Student: The target is a DUF2277 domain-containing protein from Nocardia, possibly just one domain of it: MSSNITLLRGLEPAPTEQEIYAAALQYVRTVGGVSGLSSTTKAAVDKAVNAIAAATTQLLADLPDVRVAPATTEPPPPRDRAVAEAE

The starting design is an antibody Fv, with its heavy chain (HC) and light chain (LC) each numbered sequentially: VH: EVQLVESGGGLIQPGGSLRLSCAASGLTVSRFSMSWVRQAPGKGLEWVSVLSSSGSAYYAGSVKGRFTISRDNSKNTLYLQMNSLRAEDTAVYYCARQMFSPEFDVWGQGTTVTVSS VL: DIQMTQSPSSLSASVGDRVTITCRASQSISYKVNWYQQKPGKAPKLLIYAADILQSGVPSRFSGSGSGTDFTLTISSLQPEDFATYYCQQGYDSPPLTFGPGTKVDIK

How does it sit?

Tutor: It lies across a mostly helical surface. HC CDR-H1 and CDR-H2 gather around target Glu17, while HC Met99 and Phe100 in CDR-H3 rest on the helix carrying target Asn50 to Thr57. The LC covers target Ala43 to Ala51, where LC Asp52 forms a salt bridge with target Lys47.

All structures and mutation effects here come from computer prediction, not measurement. Each mutant is compared with the template, the best design so far.

Student: What does HC p.Ser33Arg do? That CDR-H1 serine hydrogen-bonds to target Glu17, through its backbone as well.

Tutor: It is predicted to weaken binding, and no reliable pose emerges. Arginine could pair with glutamate in principle, but it is probably too long for a spot where serine already reaches.

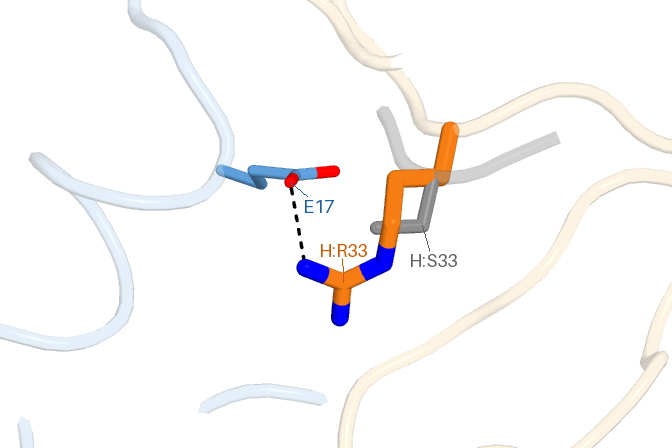
HC p.Ser33Arg beside target Glu17, with the old side chain gray, the new one orange and target residues blue. Each close-up shows one of several predicted models, with close polar atoms joined by dashes; the text counts only contacts that most of the models share.

Student: And HC p.Arg97Ser/p.Phe100Thr in CDR-H3? Arg97 grazes target Thr57. Phe100 packs against target Glu17, Tyr21, Asn50, Ala53 and Ala54, and its backbone hydrogen-bonds to Asn50.

Tutor: Computed binding goes down sharply, leaving the placement uncertain. Threonine likely cannot fill the ring's space between the helices, though the loss of HC Arg97 may matter too.

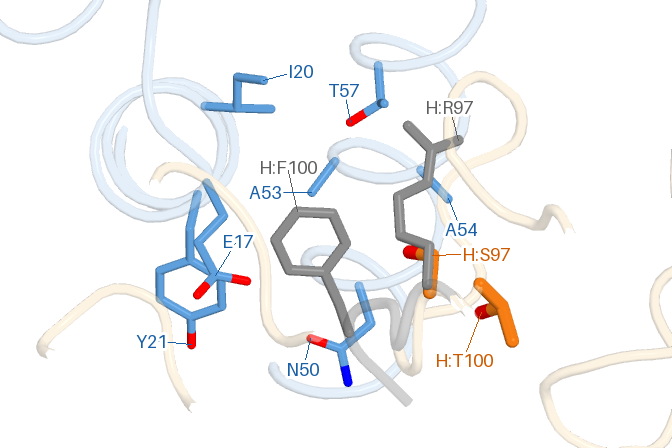
HC p.Arg97Ser/p.Phe100Thr, overlaid on the template pose, near target Glu17, Tyr21, Asn50 and Thr57.

Student: In CDR-L1, LC Tyr31 lies against target Ala43, Asp46 and Lys47, hydrogen-bonding to Asn50 and the Lys47 backbone. What about LC p.Tyr31Phe?

Tutor: This mutant is a better predicted binder and becomes the template. The ring keeps its packing without those hydrogen bonds. Elsewhere, HC Ser53 gains a backbone hydrogen bond to target Glu17, and HC Arg31 stops packing on target Thr16. Perhaps the hydroxyl's bonds do not repay the cost of shedding its water.

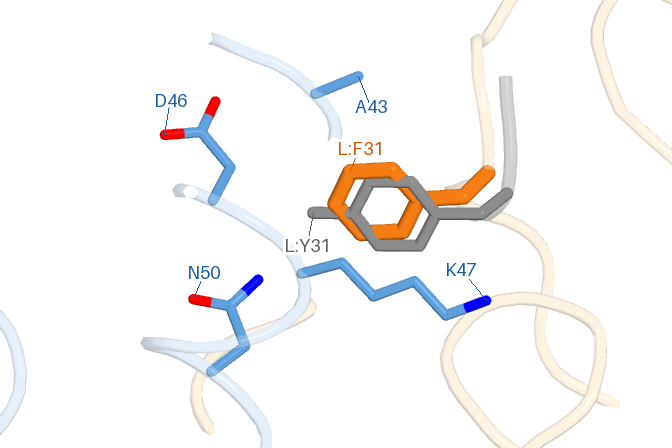
LC p.Tyr31Phe with target Ala43, Asp46, Lys47 and Asn50.

Student: Take HC p.Phe100Gln/LC p.Tyr49Phe. HC Phe100 sits between the helices, and framework residue LC Tyr49 now only brushes target Ala51 and Ala54.

Tutor: Predicted binding is much weaker, with no dependable pose. I suspect that flexible, polar glutamine replaces the ring badly, but the two mutations cannot be separated.

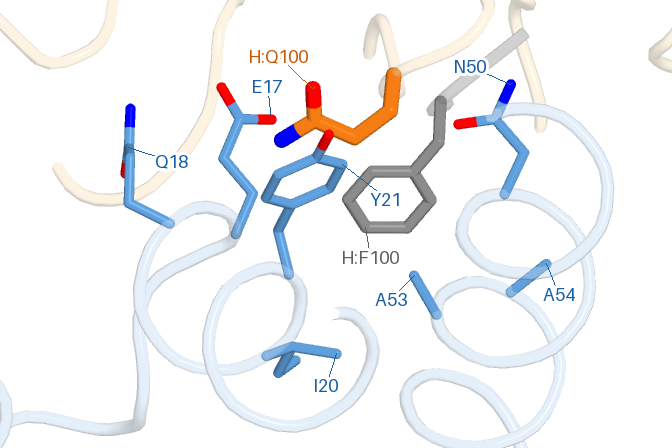
HC p.Phe100Gln among target Glu17, Tyr21, Asn50, Ala53 and Ala54.

Student: How does HC p.Arg31Gln/p.Ser53Asp fare? Arg31 packs on target Ala14 and Pro15 and hydrogen-bonds to the backbones of Pro15 and Glu17. Ser53, in CDR-H2, hydrogen-bonds to target Glu17 and Gln18.

Tutor: It is a far poorer predicted binder, and its position is unresolved. Aspartate would put negative charge against target Glu17, while glutamine may lose arginine's hold on the preceding loop. Either could be responsible.

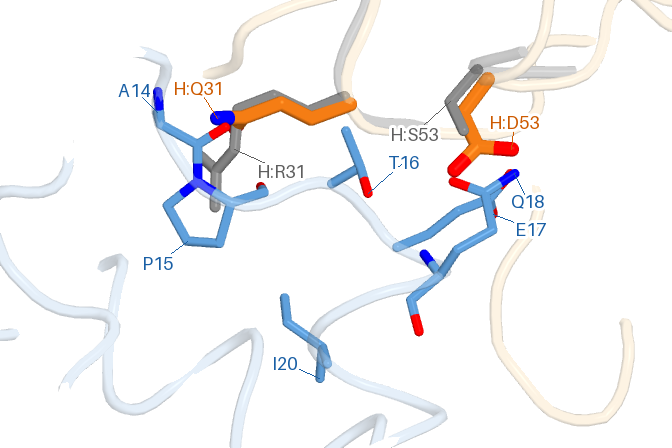
HC p.Arg31Gln/p.Ser53Asp, overlaid on the template pose, beside target Ala14 through Gln18.

Student: What of HC p.Phe32Tyr/LC p.Phe31Met? HC Phe32, in CDR-H1, rests on target Thr57, and LC Phe31 on target Ala43, Asp46 and Lys47.

Tutor: The pair is predicted to weaken binding greatly, and no trustworthy pose remains. Methionine lacks a flat face to lay on the helix, and the added hydroxyl may crowd the HC side. Neither explanation is tested alone.

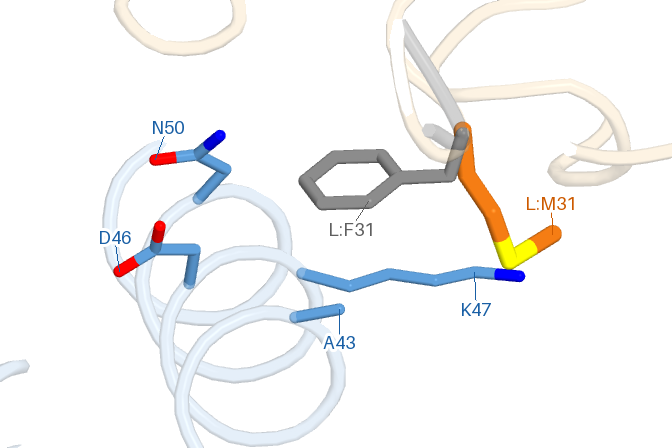
LC p.Phe31Met, overlaid on the template pose, with target Ala43, Asp46, Lys47 and Asn50.

Student: Consider HC p.Ser33Arg/LC p.Asp52Gly. The serine bonds to target Glu17, and the CDR-L2 aspartate pairs with target Lys47.

Tutor: Computed binding goes down steeply, without a convincing pose. The arginine is unfavorable by itself in the starting design, and glycine cannot make the salt bridge, which plausibly adds to the loss.

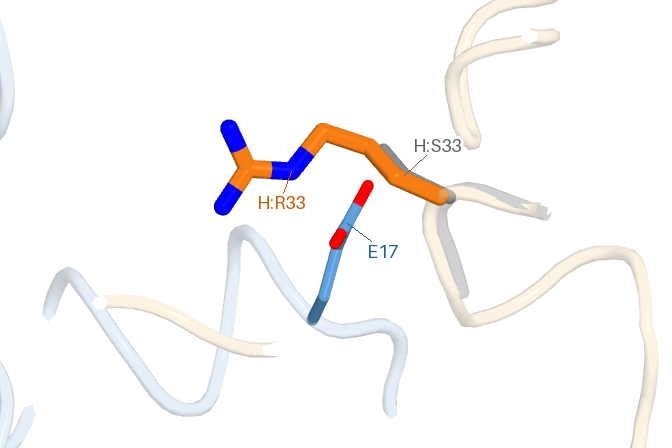
HC p.Ser33Arg, overlaid on the template pose, next to target Glu17.

Student: And HC p.Ser54Tyr/p.Met99Asn? Ser54, in CDR-H2, skims target Gln18, while Met99 packs on target Ala54 and Thr57.

Tutor: Predicted binding is far weaker, and the Fv has no clear placement. Asparagine is short and polar for a patch of methyl groups, and tyrosine may be too bulky at the edge. The blame could lie with either.

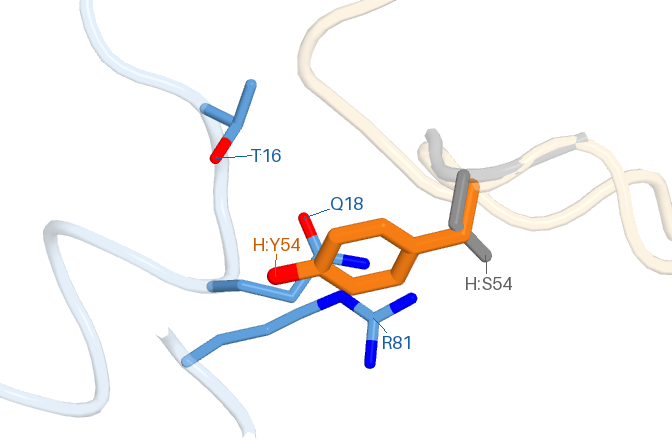
HC p.Ser54Tyr, overlaid on the template pose, near target Thr16, Gln18 and Arg81.

Student: What happens with HC p.Phe100Tyr, at the ring that touches target Glu17, Tyr21, Asn50, Ala53 and Ala54?

Tutor: Computed binding is essentially unchanged, so the template stays. Tyrosine keeps the phenylalanine's contacts and adds a hydrogen bond to target Thr57. That bond may only offset the cost of burying a hydroxyl.

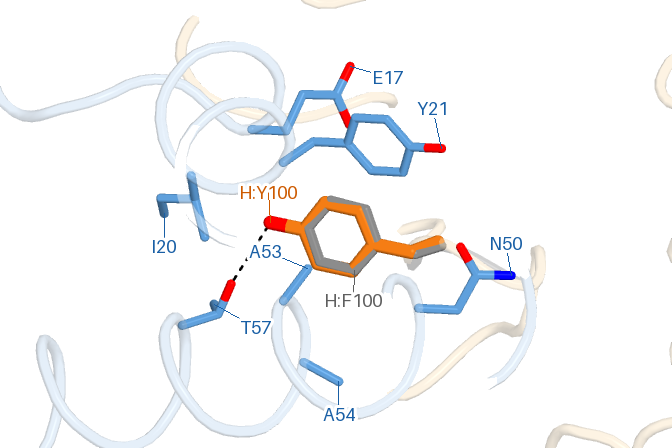
HC p.Phe100Tyr with target Glu17, Tyr21, Asn50, Ala54 and Thr57.

Student: HC Glu103, in CDR-H3, has no steady contact with the target. What does HC p.Glu103Gln do?

Tutor: It gives a poorer predicted binder. The glutamine just brushes target Ala54. HC Arg31 regains its packing on target Thr16, while HC Ser53 loses its backbone bond to target Glu17. The effect may be indirect, with the charge helping to position the loop.

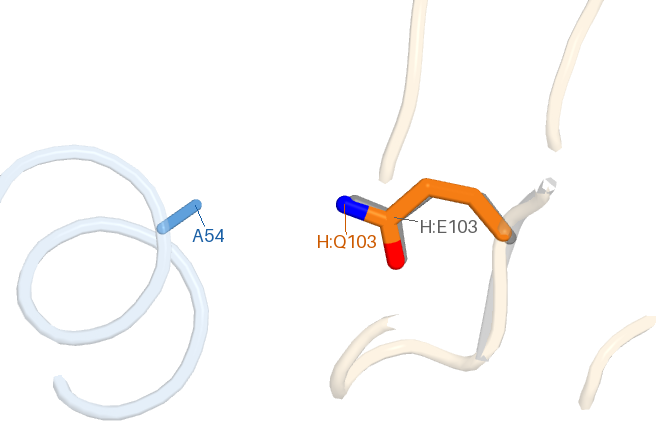
HC p.Glu103Gln near target Ala54.

Student: How about HC p.Ser54Asp/p.Ser101Thr? Ser54 lightly touches target Gln18, and Ser101, in CDR-H3, hydrogen-bonds to target Asn50.

Tutor: Together they are predicted to strengthen binding, and both enter the template. HC Asp54 still only skims target Gln18, and HC Thr101 grazes target Asn50 without the hydrogen bond. These contacts do not explain the gain, and neither mutation can take sole credit.

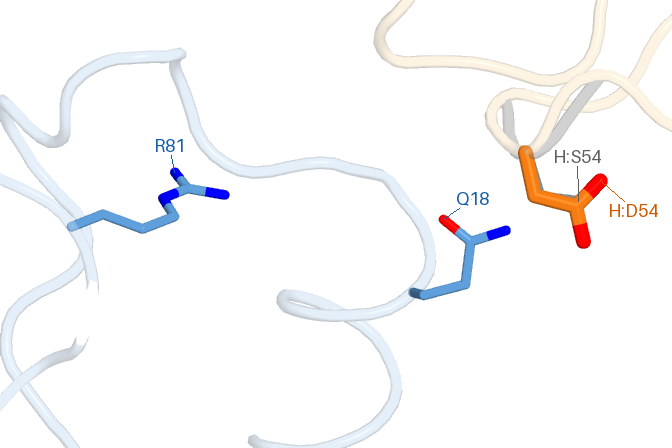
HC p.Ser54Asp with target Gln18 and Arg81.

Student: And LC p.Ser30Arg, where the CDR-L1 serine makes only faint contact with target Ala43?

Tutor: Computed binding goes down a long way, and the pose becomes unreliable. A long, positive side chain might crowd that end of the helix or be repelled by target Lys42.

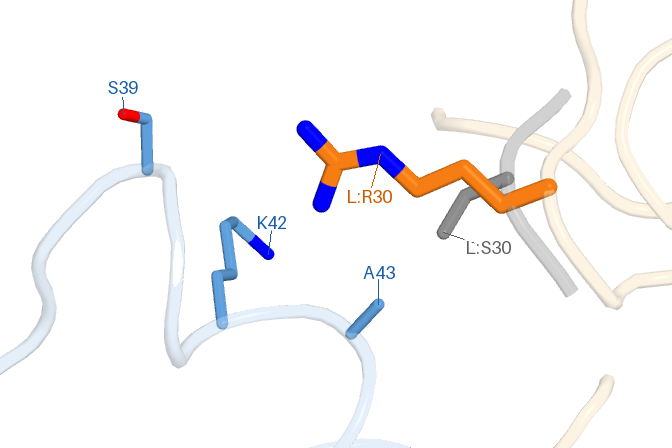
LC p.Ser30Arg near target Ser39, Lys42 and Ala43.

Student: What does HC p.Phe100Tyr do in the present template? The phenylalanine still packs between the helices, its backbone bonded to target Asn50.

Tutor: This time predicted binding is weaker. Tyrosine again keeps the packing and bonds to target Thr57, so the contacts do not account for the difference. The template now carries HC Asp54 and Thr101, which suggests that tolerance for the hydroxyl depends on the rest of the design.

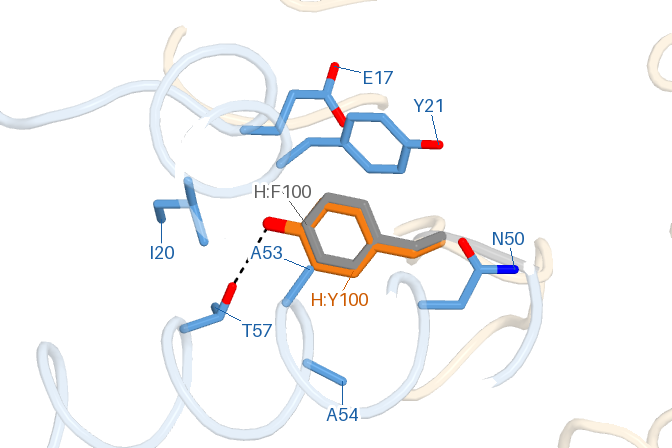
HC p.Phe100Tyr among target Glu17, Tyr21, Asn50, Ala53 and Thr57.

Student: Take HC p.Ser52Pro/LC p.Ile29Val. The CDR-H2 serine grazes target Glu17, and the CDR-L1 isoleucine makes no lasting target contact.

Tutor: Computed binding goes up, and this mutant becomes the template. The proline likewise only grazes target Glu17, and the valine makes no steady contact. Proline might stiffen its loop, or valine might help its own loop settle, but the contacts reveal no cause.

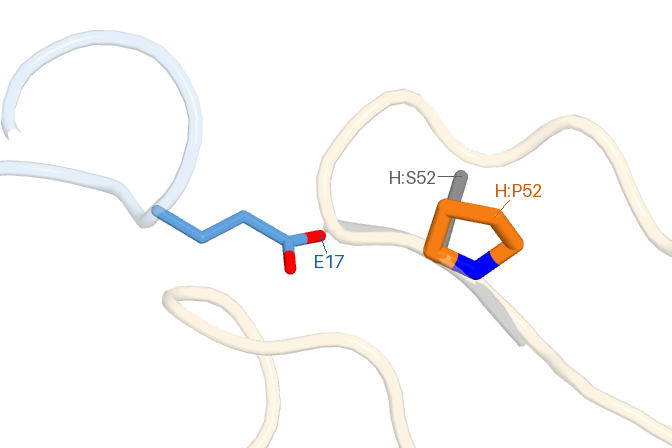
HC p.Ser52Pro beside target Glu17.

Student: What about LC p.Ala50Glu? That CDR-L2 alanine packs against target Lys47.

Tutor: It is predicted to weaken binding, so it is not kept. The glutamate still packs on target Lys47 and hydrogen-bonds to Asn50, but it comes close to negatively charged Asp46. LC Lys32 gains a salt bridge to target Asp46, while LC Phe31 loses its packing there. Repulsion and disturbed packing probably outweigh the new bonds.

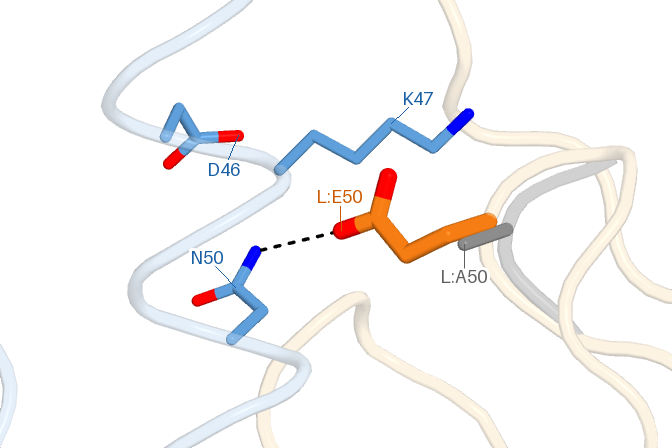
LC p.Ala50Glu with target Asp46, Lys47 and Asn50.

Student: Which design is best overall?

Tutor: The one carrying HC p.Ser52Pro/p.Ser54Asp/p.Ser101Thr and LC p.Ile29Val/p.Tyr31Phe. Its predicted binding is far stronger than the starting design's, although confidence in the interface is only moderate.

Its sequence is: VH: EVQLVESGGGLIQPGGSLRLSCAASGLTVSRFSMSWVRQAPGKGLEWVSVLPSDGSAYYAGSVKGRFTISRDNSKNTLYLQMNSLRAEDTAVYYCARQMFTPEFDVWGQGTTVTVSS VL: DIQMTQSPSSLSASVGDRVTITCRASQSVSFKVNWYQQKPGKAPKLLIYAADILQSGVPSRFSGSGSGTDFTLTISSLQPEDFATYYCQQGYDSPPLTFGPGTKVDIK

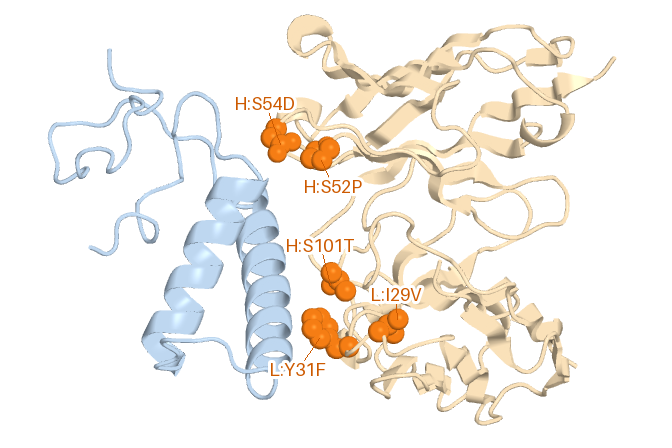
The whole final complex, with the target pale blue, the binder pale orange and side chains that differ from the start as orange spheres.

Student: So what does this target want from a binder?

Tutor: The predictions favor an aromatic ring at HC 100, between target Tyr21 and the Asn50 to Ala54 stretch, with phenylalanine safer than tyrosine. They favor another phenylalanine at LC 31, lying on target Ala43, Asp46 and Lys47. Around target Glu17, the best design keeps small hydrogen-bonding serines at HC 33 and 53, with HC Arg31 holding the adjacent loop. It also keeps nonpolar HC Phe32 and Met99 on target Thr57, and LC Ala50, Asp52 and Ile53 around target Lys47. Support for several of these is only indirect or comes from paired mutations.

The predictions argue against arginine at HC 33 or LC 30, glutamate at LC 50 and neutralizing HC Glu103, and probably against polar, nonaromatic residues at HC 100. Extra hydrogen bonds alone do not raise computed binding here, so the designs favored are those that preserve the ring packing and keep acidic side chains clear of target Glu17 and Asp46.